The surface this binder covers, on a DUF4276 family protein, is made of short stretches of helix and the loops beside them. It mixes leucine, isoleucine, alanine and glycine with a few polar side chains.

Target sequence: MKTIVFFLEGPSEREMLEGLLPRILPADARIRYMVFKGKQDLEKNLVRRLRGWRLPDSVFVVMRDQDSGNCHVVKQKLVDLCQQAGKDDVLIRVACHELESFYLGDLDAVEKGLGIRGLSAKQNNRKYRNPDNLGNPAEEIGKLTAGLYQKVAGSRAIGQHLDPACNRSHSFTVLVSGIRRLLEAT

The starting design is a 70-residue helical minibinder: NKNELMEEFNALFIEYLKLSRDGEEAKKYKKIMQEIAKLTKKVTEEGDKEAKKKLKEKKKALKKLKAEMQ

Here is the predicted structure of the unmutated complex.
């Protein structure tokens, strides 16, 4: 029995993953969530929490939103912290802007999750062809859903419908393939 | 109270998702739900007292409509 441990900035990521992971993980995988109060809380505590994790056959995923920084720099900083903790099997994924980029990459999931229509036809719109390039994806999904999207509740609703194989967010695609490879290697 | 308002919104949202998306009553329900979402944001982010009053009114309207749809 293998345990996959997610280190998350907040509850929205957990809600999204709870809808998504059952459709991409093997049936015998055990899932654990370590939810923090933002990026500073996660970065302050990552080494200690990884060192304190003693359950054998565990693999680790650290998820962090990119703020205004460079994705490569943010990822390298987290890699360095995980190396300080002495853990070998840590997958680090950075969302390019905000978690909402994943949702804008799959407007069919937004339609199904929030009970609204007409969104999926917009997927080829310039804004939604590559949602990782949007600077304000949270504001955009708010406009697109006429205010119905709320971050935690919306993540719960949309996450259940996200297509792991078809998403215009490159960050989402990399996350899914990374999780699969991490479990294959173990 | 912010956490309580968000939990109340989530409960209403779950009930909304159980409804048929067709029909005139379902359309009314969706519109009221969108208004509740906007008002909830104004109360939790801005502390808007007028929005808080309207939010209570819209929650009552939603409850009444749900009862009529049974």
């Amino acid at each position: 029995m293998k345990t996959i441990v997610f280190f998350l900035e907040g509850p929205s990521e957990r809600e999204m993953l709870e809808g998504l992971l059952p459709r991409i993980l093997p049936a015998d995988a055990r899932i654990r969530y370590m939810v923090f109060k933002g990026k500073q809380d996660l970065e302050k505590n990552l080494v200690r929490r990884l060192r304190g994790w003693r359950l054998p056959d565990s693999v680790f995923v650290v998820m962090r939103d990119q703020d205004s920084g460079n994705c490569h720099v943010v990822k390298q900083k987290l890699v360095d912290l995980c190396q300080q903790a002495g853990k070998d099997d840590v997958l680090i994924r950075v969302a390019c802007h905000e978690l909402e980029s994943f949702y804008l990459g799959d407007l069919d999931a937004v339609e199904k999750g929030l009970g609204i229509r007409g969104l999926s036809a917009k997927q080829n719109n310039r804004k939604y062809r590559n949602p990782d390039n949007l600077g304000n994806p949270a504001e955009e999904i708010g406009k697109l859903t006429a205010g119905l999207y709320q971050k935690v509740a919306g993540s719960r609703a949309i996450g259940q419908h996200l297509d792991p194989a078809c998403n215009r967010s490159h960050s989402f695609t990399v996350l899914v393939s990374g999780i699969r490879r991490l479990l294959e290697a173990t | 109270n912010k956490n309580e308002l968000m939990e109340e919104f989530n409960a209403l949202f779950i009930e909304y998702l159980k409804l048929s998306r067709d029909g005139e009553e379902a359309k009314k329900y969706k519109k009221i739900m969108q208004e509740i979402a906007k008002l909830t944001k104004k109360v939790t982010e801005e502390g808007d007292k007028e929005a808080k009053k309207k939010l209570k009114e819209k929650k009552k309207a939603l409850k009444k409509l749900k009862a009529e749809m049974q």

Every structure and every verdict on binding here comes from computation, not measurement. Residues numbered up to 70 belong to the binder, and those above 100 to the target.

The first variant puts glycine in place of Ala37, in the binder's second helix. The starting design has no reliable pose, so the alanine has no contacts to describe. Predicted binding places the variant far above the start, and the edit is kept. The backbone of Gly37 hydrogen-bonds to the target's Gln150, suggesting that losing the methyl group lets the helix come close enough to dock.

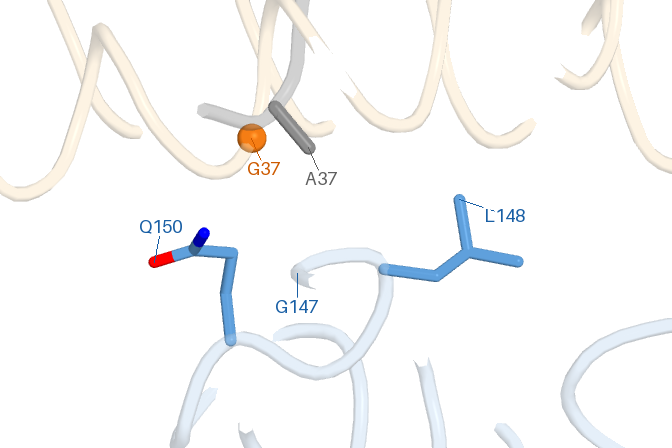
Glycine in place of Ala37 near Gly147, Leu148 and Gln150, with the old residue gray, the new one orange and the target's residues blue. Dashes in these pictures mark polar contacts in a single prediction; the description keeps to bonds found in a majority of the models.

Next come aspartate in place of Phe9, lysine in place of both Arg21 and Gln34, and isoleucine in place of Lys38. Phe9, in the first helix, rests against Gln150 and Ala153, and Arg21, in the loop, against Gly115. On the second helix, Gln34 meets Ala146 and Leu148, and Lys38 meets Ala146 and Gly147. With these edits, binding is expected to be far poorer. No dependable pose emerges. A charge replacing the ring at position 9 is one plausible cause among several.

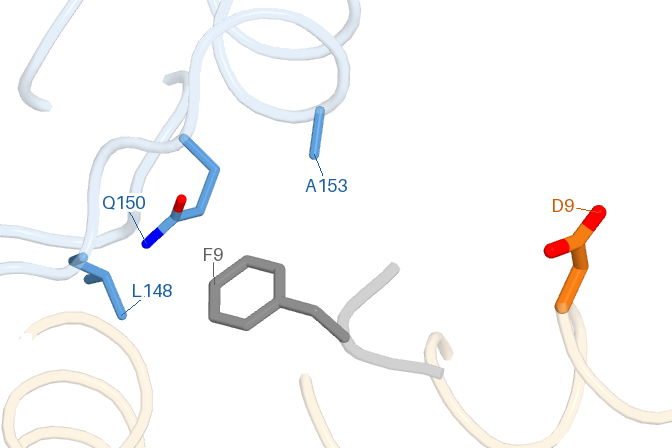
Aspartate in place of Phe9, overlaid on the earlier pose beside the target's Leu148, Gln150 and Ala153.

Another variant has isoleucine in place of Phe9, serine in place of Leu17 and leucine in place of Asp22. Besides Phe9's contacts, this involves Leu17's packing against Leu114 and the loop's salt bridge from Asp22 to Arg117. Predicted affinity declines steeply from the best design so far. The binder cannot be placed reliably, perhaps because both nonpolar packing and a charge pair are sacrificed.

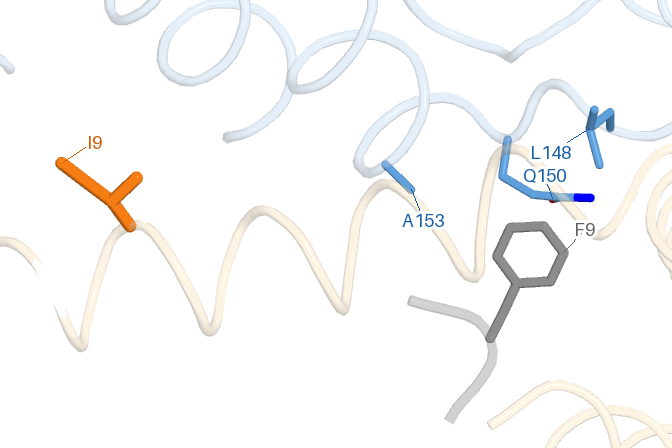
Isoleucine in place of Phe9, overlaid on the earlier pose beside the target's Leu148, Gln150 and Ala153.

Now take tyrosine in place of Asn10, tryptophan in place of Phe13, methionine in place of Lys38 and serine in place of Lys41. Asn10 hydrogen-bonds to Arg156, and Phe13 sits against Leu114, Leu148 and Ala157. Lys38 lies on Ala146 and Gly147, while Lys41 grazes Gly142, Tyr149 and Gln150. Following these edits, the binder is predicted to hold far less tightly. Its placement is uncertain, and the larger rings may crowd the first helix away from the target.

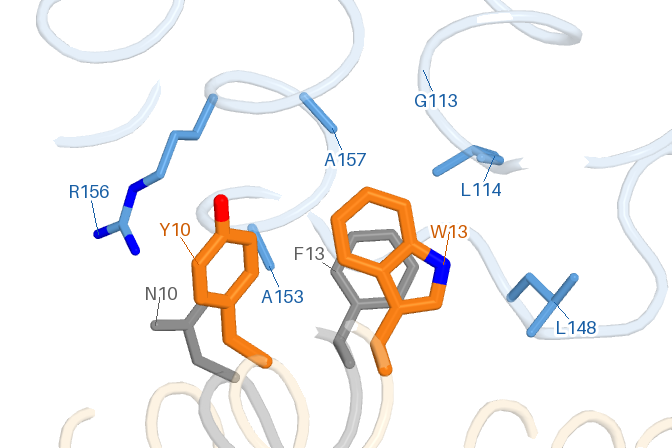
Tryptophan in place of Phe13 and tyrosine in place of Asn10, with the target's Leu114, Leu148, Arg156 and Ala157.

The next variant carries glutamine in place of Met6, lysine in place of Arg21, glutamate in place of Asp22 and leucine in place of Lys30. Met6 leans on Gln150 and Arg21 on Gly115, Asp22 pairs with Arg117, and Lys30 brushes Gly115 and Ile116. Modelled binding puts this far above the best design so far, and all four edits carry forward. Leu30 packs against Ile116 and Glu22 keeps the salt bridge, while Gln6 and Lys21 make only glancing contact. Phe13 gains Ala153, and Gln34 loses Leu148. Matching leucine to a nonpolar isoleucine probably helps, though no edit is isolated.

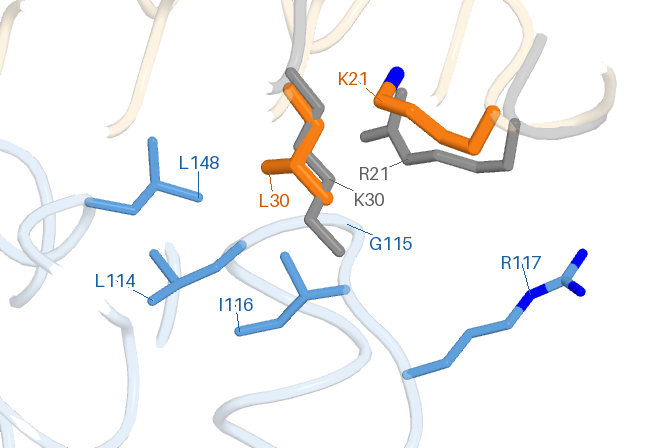
Lysine in place of Arg21 and leucine in place of Lys30, with the target's Gly115, Ile116 and Arg117.

Onto that design go threonine in place of Phe9, methionine in place of Phe13, glutamate in place of Leu17 and glutamine in place of Gly37. Phe9 and Gly37 engage Gln150, Phe13 covers its leucine and alanine patch, and Leu17 skims Gly113 and Leu114. If these edits are made, the prediction is much poorer binding. No clear pose remains, plausibly because two rings disappear and a side chain intrudes where the backbone approached closely.

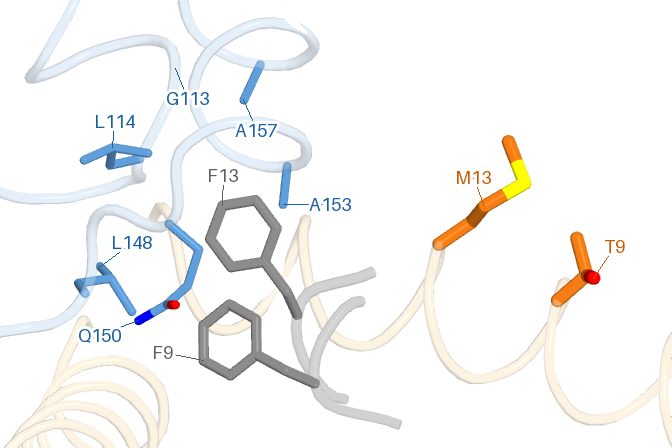
Methionine in place of Phe13 and threonine in place of Phe9, overlaid on the earlier pose near the target's Leu114, Leu148 and Gln150.

A single edit follows: glutamate in place of Lys21, which lightly touches Gly115 and Arg117. Computed affinity shows a large drop from the best design so far. There is no trustworthy pose, and the contacts do not explain why, since an acid near arginine might seem favorable.

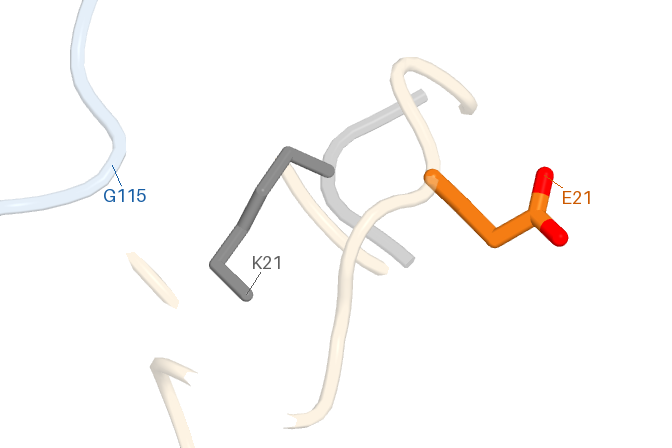
Glutamate in place of Lys21, overlaid on the earlier pose beside the target's Gly115.

Consider aspartate in place of Phe13, proline in place of Glu22 and isoleucine in place of Leu30. The old residues contact the nonpolar patch, Arg117 and Ile116, respectively. After these edits, the binder is expected to bind much more weakly. It finds no convincing position. Burying aspartate is costly and proline cannot form a salt bridge, so either could contribute.

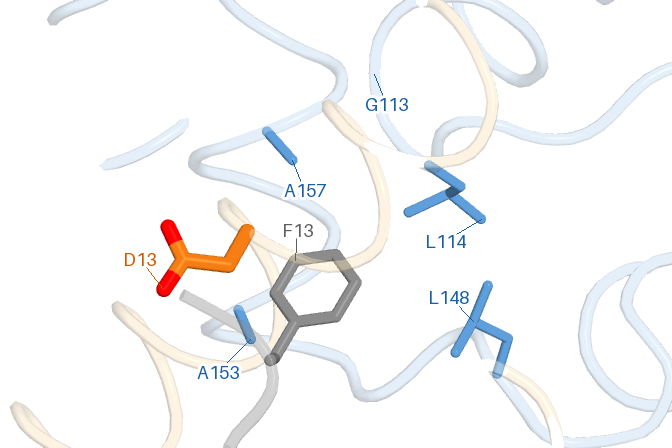
Aspartate in place of Phe13, overlaid on the earlier pose near the target's Leu114, Leu148, Ala153 and Ala157.

Another variant has only tyrosine in place of Leu17, the first-helix residue that skims Gly113 and Leu114. The binding prediction sets it far below the best design so far. Tyr17 packs against Gly113 and hydrogen-bonds to His161, but the pose shifts. Accommodating the ring probably disturbs the fit elsewhere, so a new hydrogen bond need not mean a better interface.

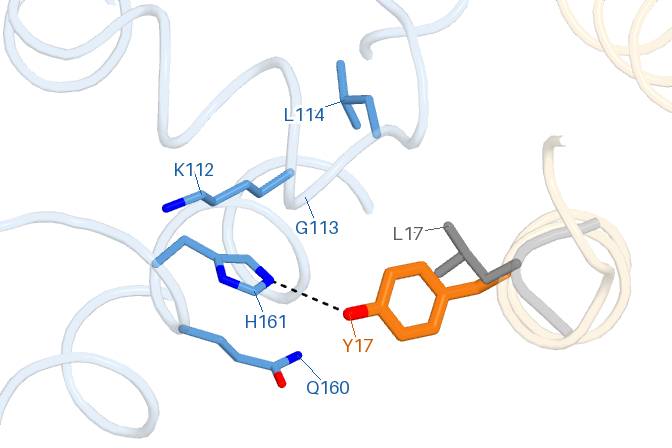
Tyrosine in place of Leu17, with the target's Gly113, Leu114 and His161.

Tyrosine in place of Phe13 adds one hydroxyl to the ring lying against Leu114, Leu148, Ala153 and Ala157. With this edit alone, binding is expected to be far poorer. The binder no longer docks reliably, suggesting that this patch lacks the room or the polar partner a hydroxyl needs.

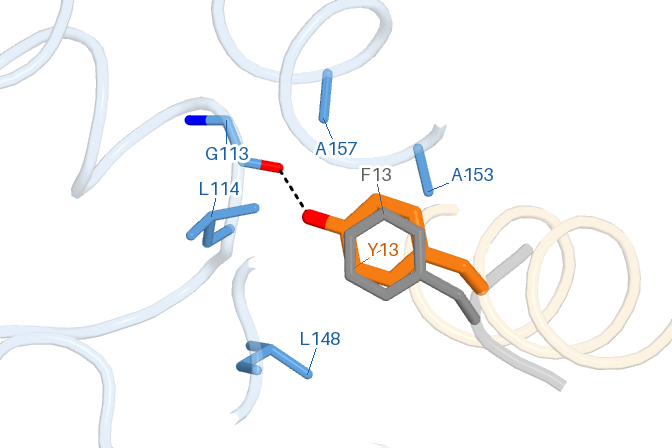
Tyrosine in place of Phe13, with the target's Leu114, Leu148, Ala153 and Ala157.

Next are valine in place of Asn10, threonine in place of Lys21, valine in place of Met33 and glycine in place of Gln34. Asn10 just reaches Ala153, and Lys21 grazes Gly115 and Arg117. Met33 rests on Leu148, while Gln34 meets Ala146 and hydrogen-bonds to Thr145's backbone. Predicted affinity falls sharply, and the pose is unresolved. Shortening residues 33 and 34 may remove their contacts, and glycine may also loosen the helix.

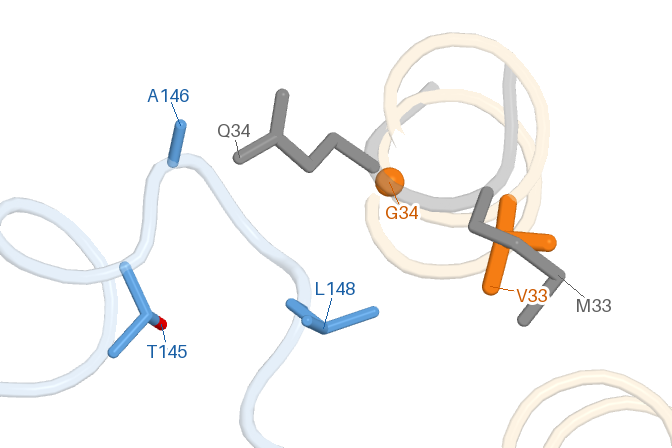
Glycine in place of Gln34 and valine in place of Met33, overlaid on the earlier pose near the target's Thr145, Ala146 and Leu148.

A further variant combines arginine in place of both Gln6 and Gly37, aspartate in place of Lys21 and isoleucine in place of Leu30. Gln6 brushes Gln150 and Gly37 bonds to it, while Lys21 and Leu30 face the loop from Gly115 to Arg117. Following these edits, modelled binding is far weaker. The binder adopts a different pose: Arg37 bonds to Leu114's backbone and lies on Leu148, Ile30 meets Ala146, Arg6 grazes Gly115, and Asp21 has no lasting contact. Arginine at position 37 may be too bulky for the earlier arrangement.

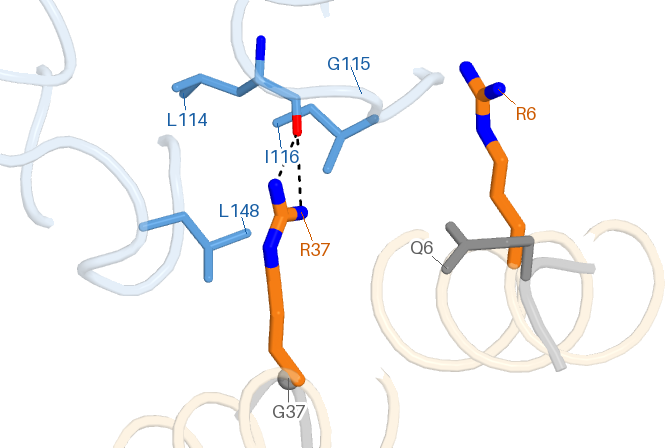
Arginine in place of Gly37 and Gln6, with the old binder overlaid on the new pose near the target's Leu114, Gly115 and Leu148.

Then come valine in place of Phe9, tyrosine in place of Phe13, and arginine in place of both Lys21 and Glu22. The rings contact Gln150 and the nonpolar patch, while Lys21 brushes Arg117 and Glu22 pairs with it. Computed binding ranks this far below the best design so far. No reliable pose appears. Tyr13 was already damaging alone, and Arg22 probably repels Arg117.

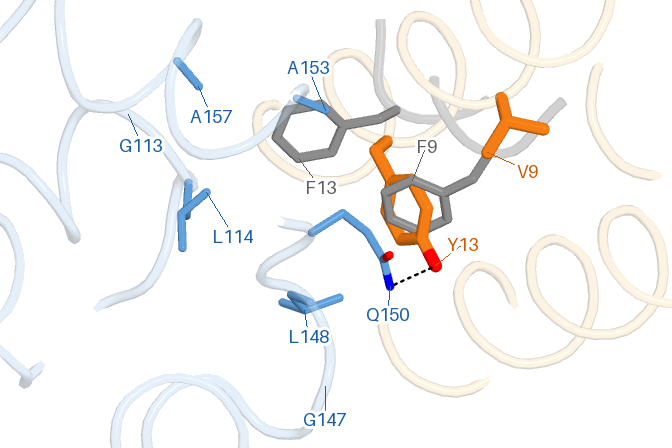
Tyrosine in place of Phe13 and valine in place of Phe9, with the target's Leu114, Leu148, Gln150 and Ala153.

Take methionine in place of Phe9, tryptophan in place of Met33 and arginine in place of Lys38. Phe9 touches Gln150, Met33 touches Leu148, and Lys38 touches Ala146 and Gly147. If these edits are made, much poorer binding is predicted. Docking becomes uncertain, possibly because tryptophan crowds Leu148 or position 9 loses its ring.

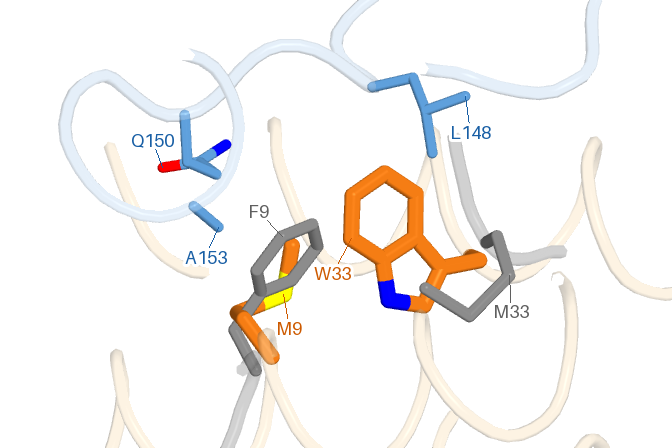
Methionine in place of Phe9 and tryptophan in place of Met33, overlaid on the earlier pose near the target's Leu148, Gln150 and Ala153.

Another variant brings tyrosine in place of Phe9, aspartate in place of Asn10 and leucine in place of Glu25. Phe9 lies against Gln150, Asn10 just reaches Ala153, and Glu25, in the second helix, has no consistent target contact. Predicted affinity improves on the best design so far, and the edits are kept. Tyr9 retains Gln150 and adds a hydrogen bond to Leu148's backbone. Asp10 packs against Ala153, Leu30 gains Leu148, and Leu25 has no steady partner. Keeping the ring while satisfying its hydroxyl is a plausible benefit, but the three edits cannot be separated.

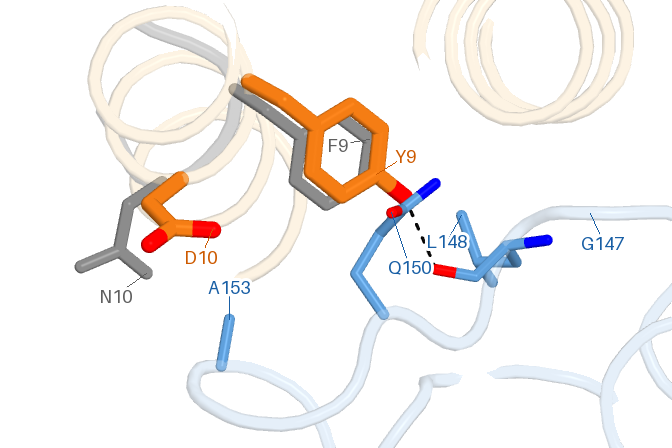
Tyrosine in place of Phe9 and aspartate in place of Asn10, with the target's Leu148, Gln150 and Ala153.

That variant is the best overall, with a confidently modelled interface and predicted binding far better than the start: NKNELQEEYDALFIEYLKLSKEGELAKKYLKIMQEIGKLTKKVTEEGDKEAKKKLKEKKKALKKLKAEMQ

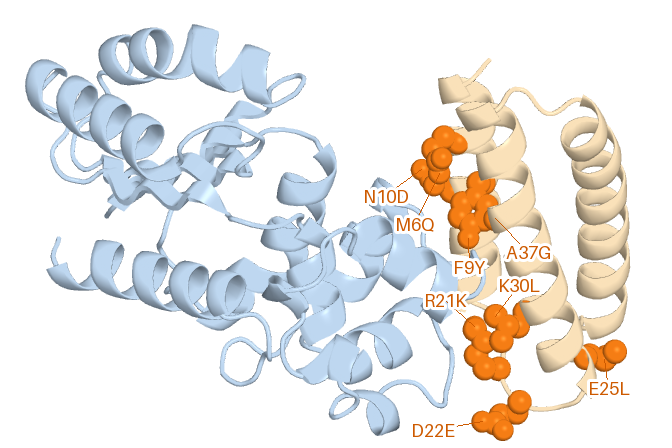
The final complex, with the target pale blue, the binder pale orange and side chains that differ from the start as orange spheres.

Against this target, the predictions favor a nonpolar center: Phe13 on Leu114, Leu148, Ala153 and Ala157, Leu17 on Leu114, Leu30 on Ile116 and Leu148, and Met33 on Leu148. Around it, they favor hydrogen bonds to the target's backbone, from Tyr9 to Leu148, Tyr16 to Leu114 and Gly115, and Gln34 to Thr145. Glycine at position 37 appears to allow a close approach to Gln150, and an acid at 22 pairs with Arg117. Asp10, Lys38 and Lys41 add packing on Ala153, Ala146 and Gln150.

Single edits give the clearest predicted warnings, against tyrosine at 13 or 17, glutamate at 21 and even an alanine side chain at 37. Combined edits suggest, less firmly, avoiding nonaromatic residues at 9, loss of the acid at 22 and large changes of size at 33 and 34.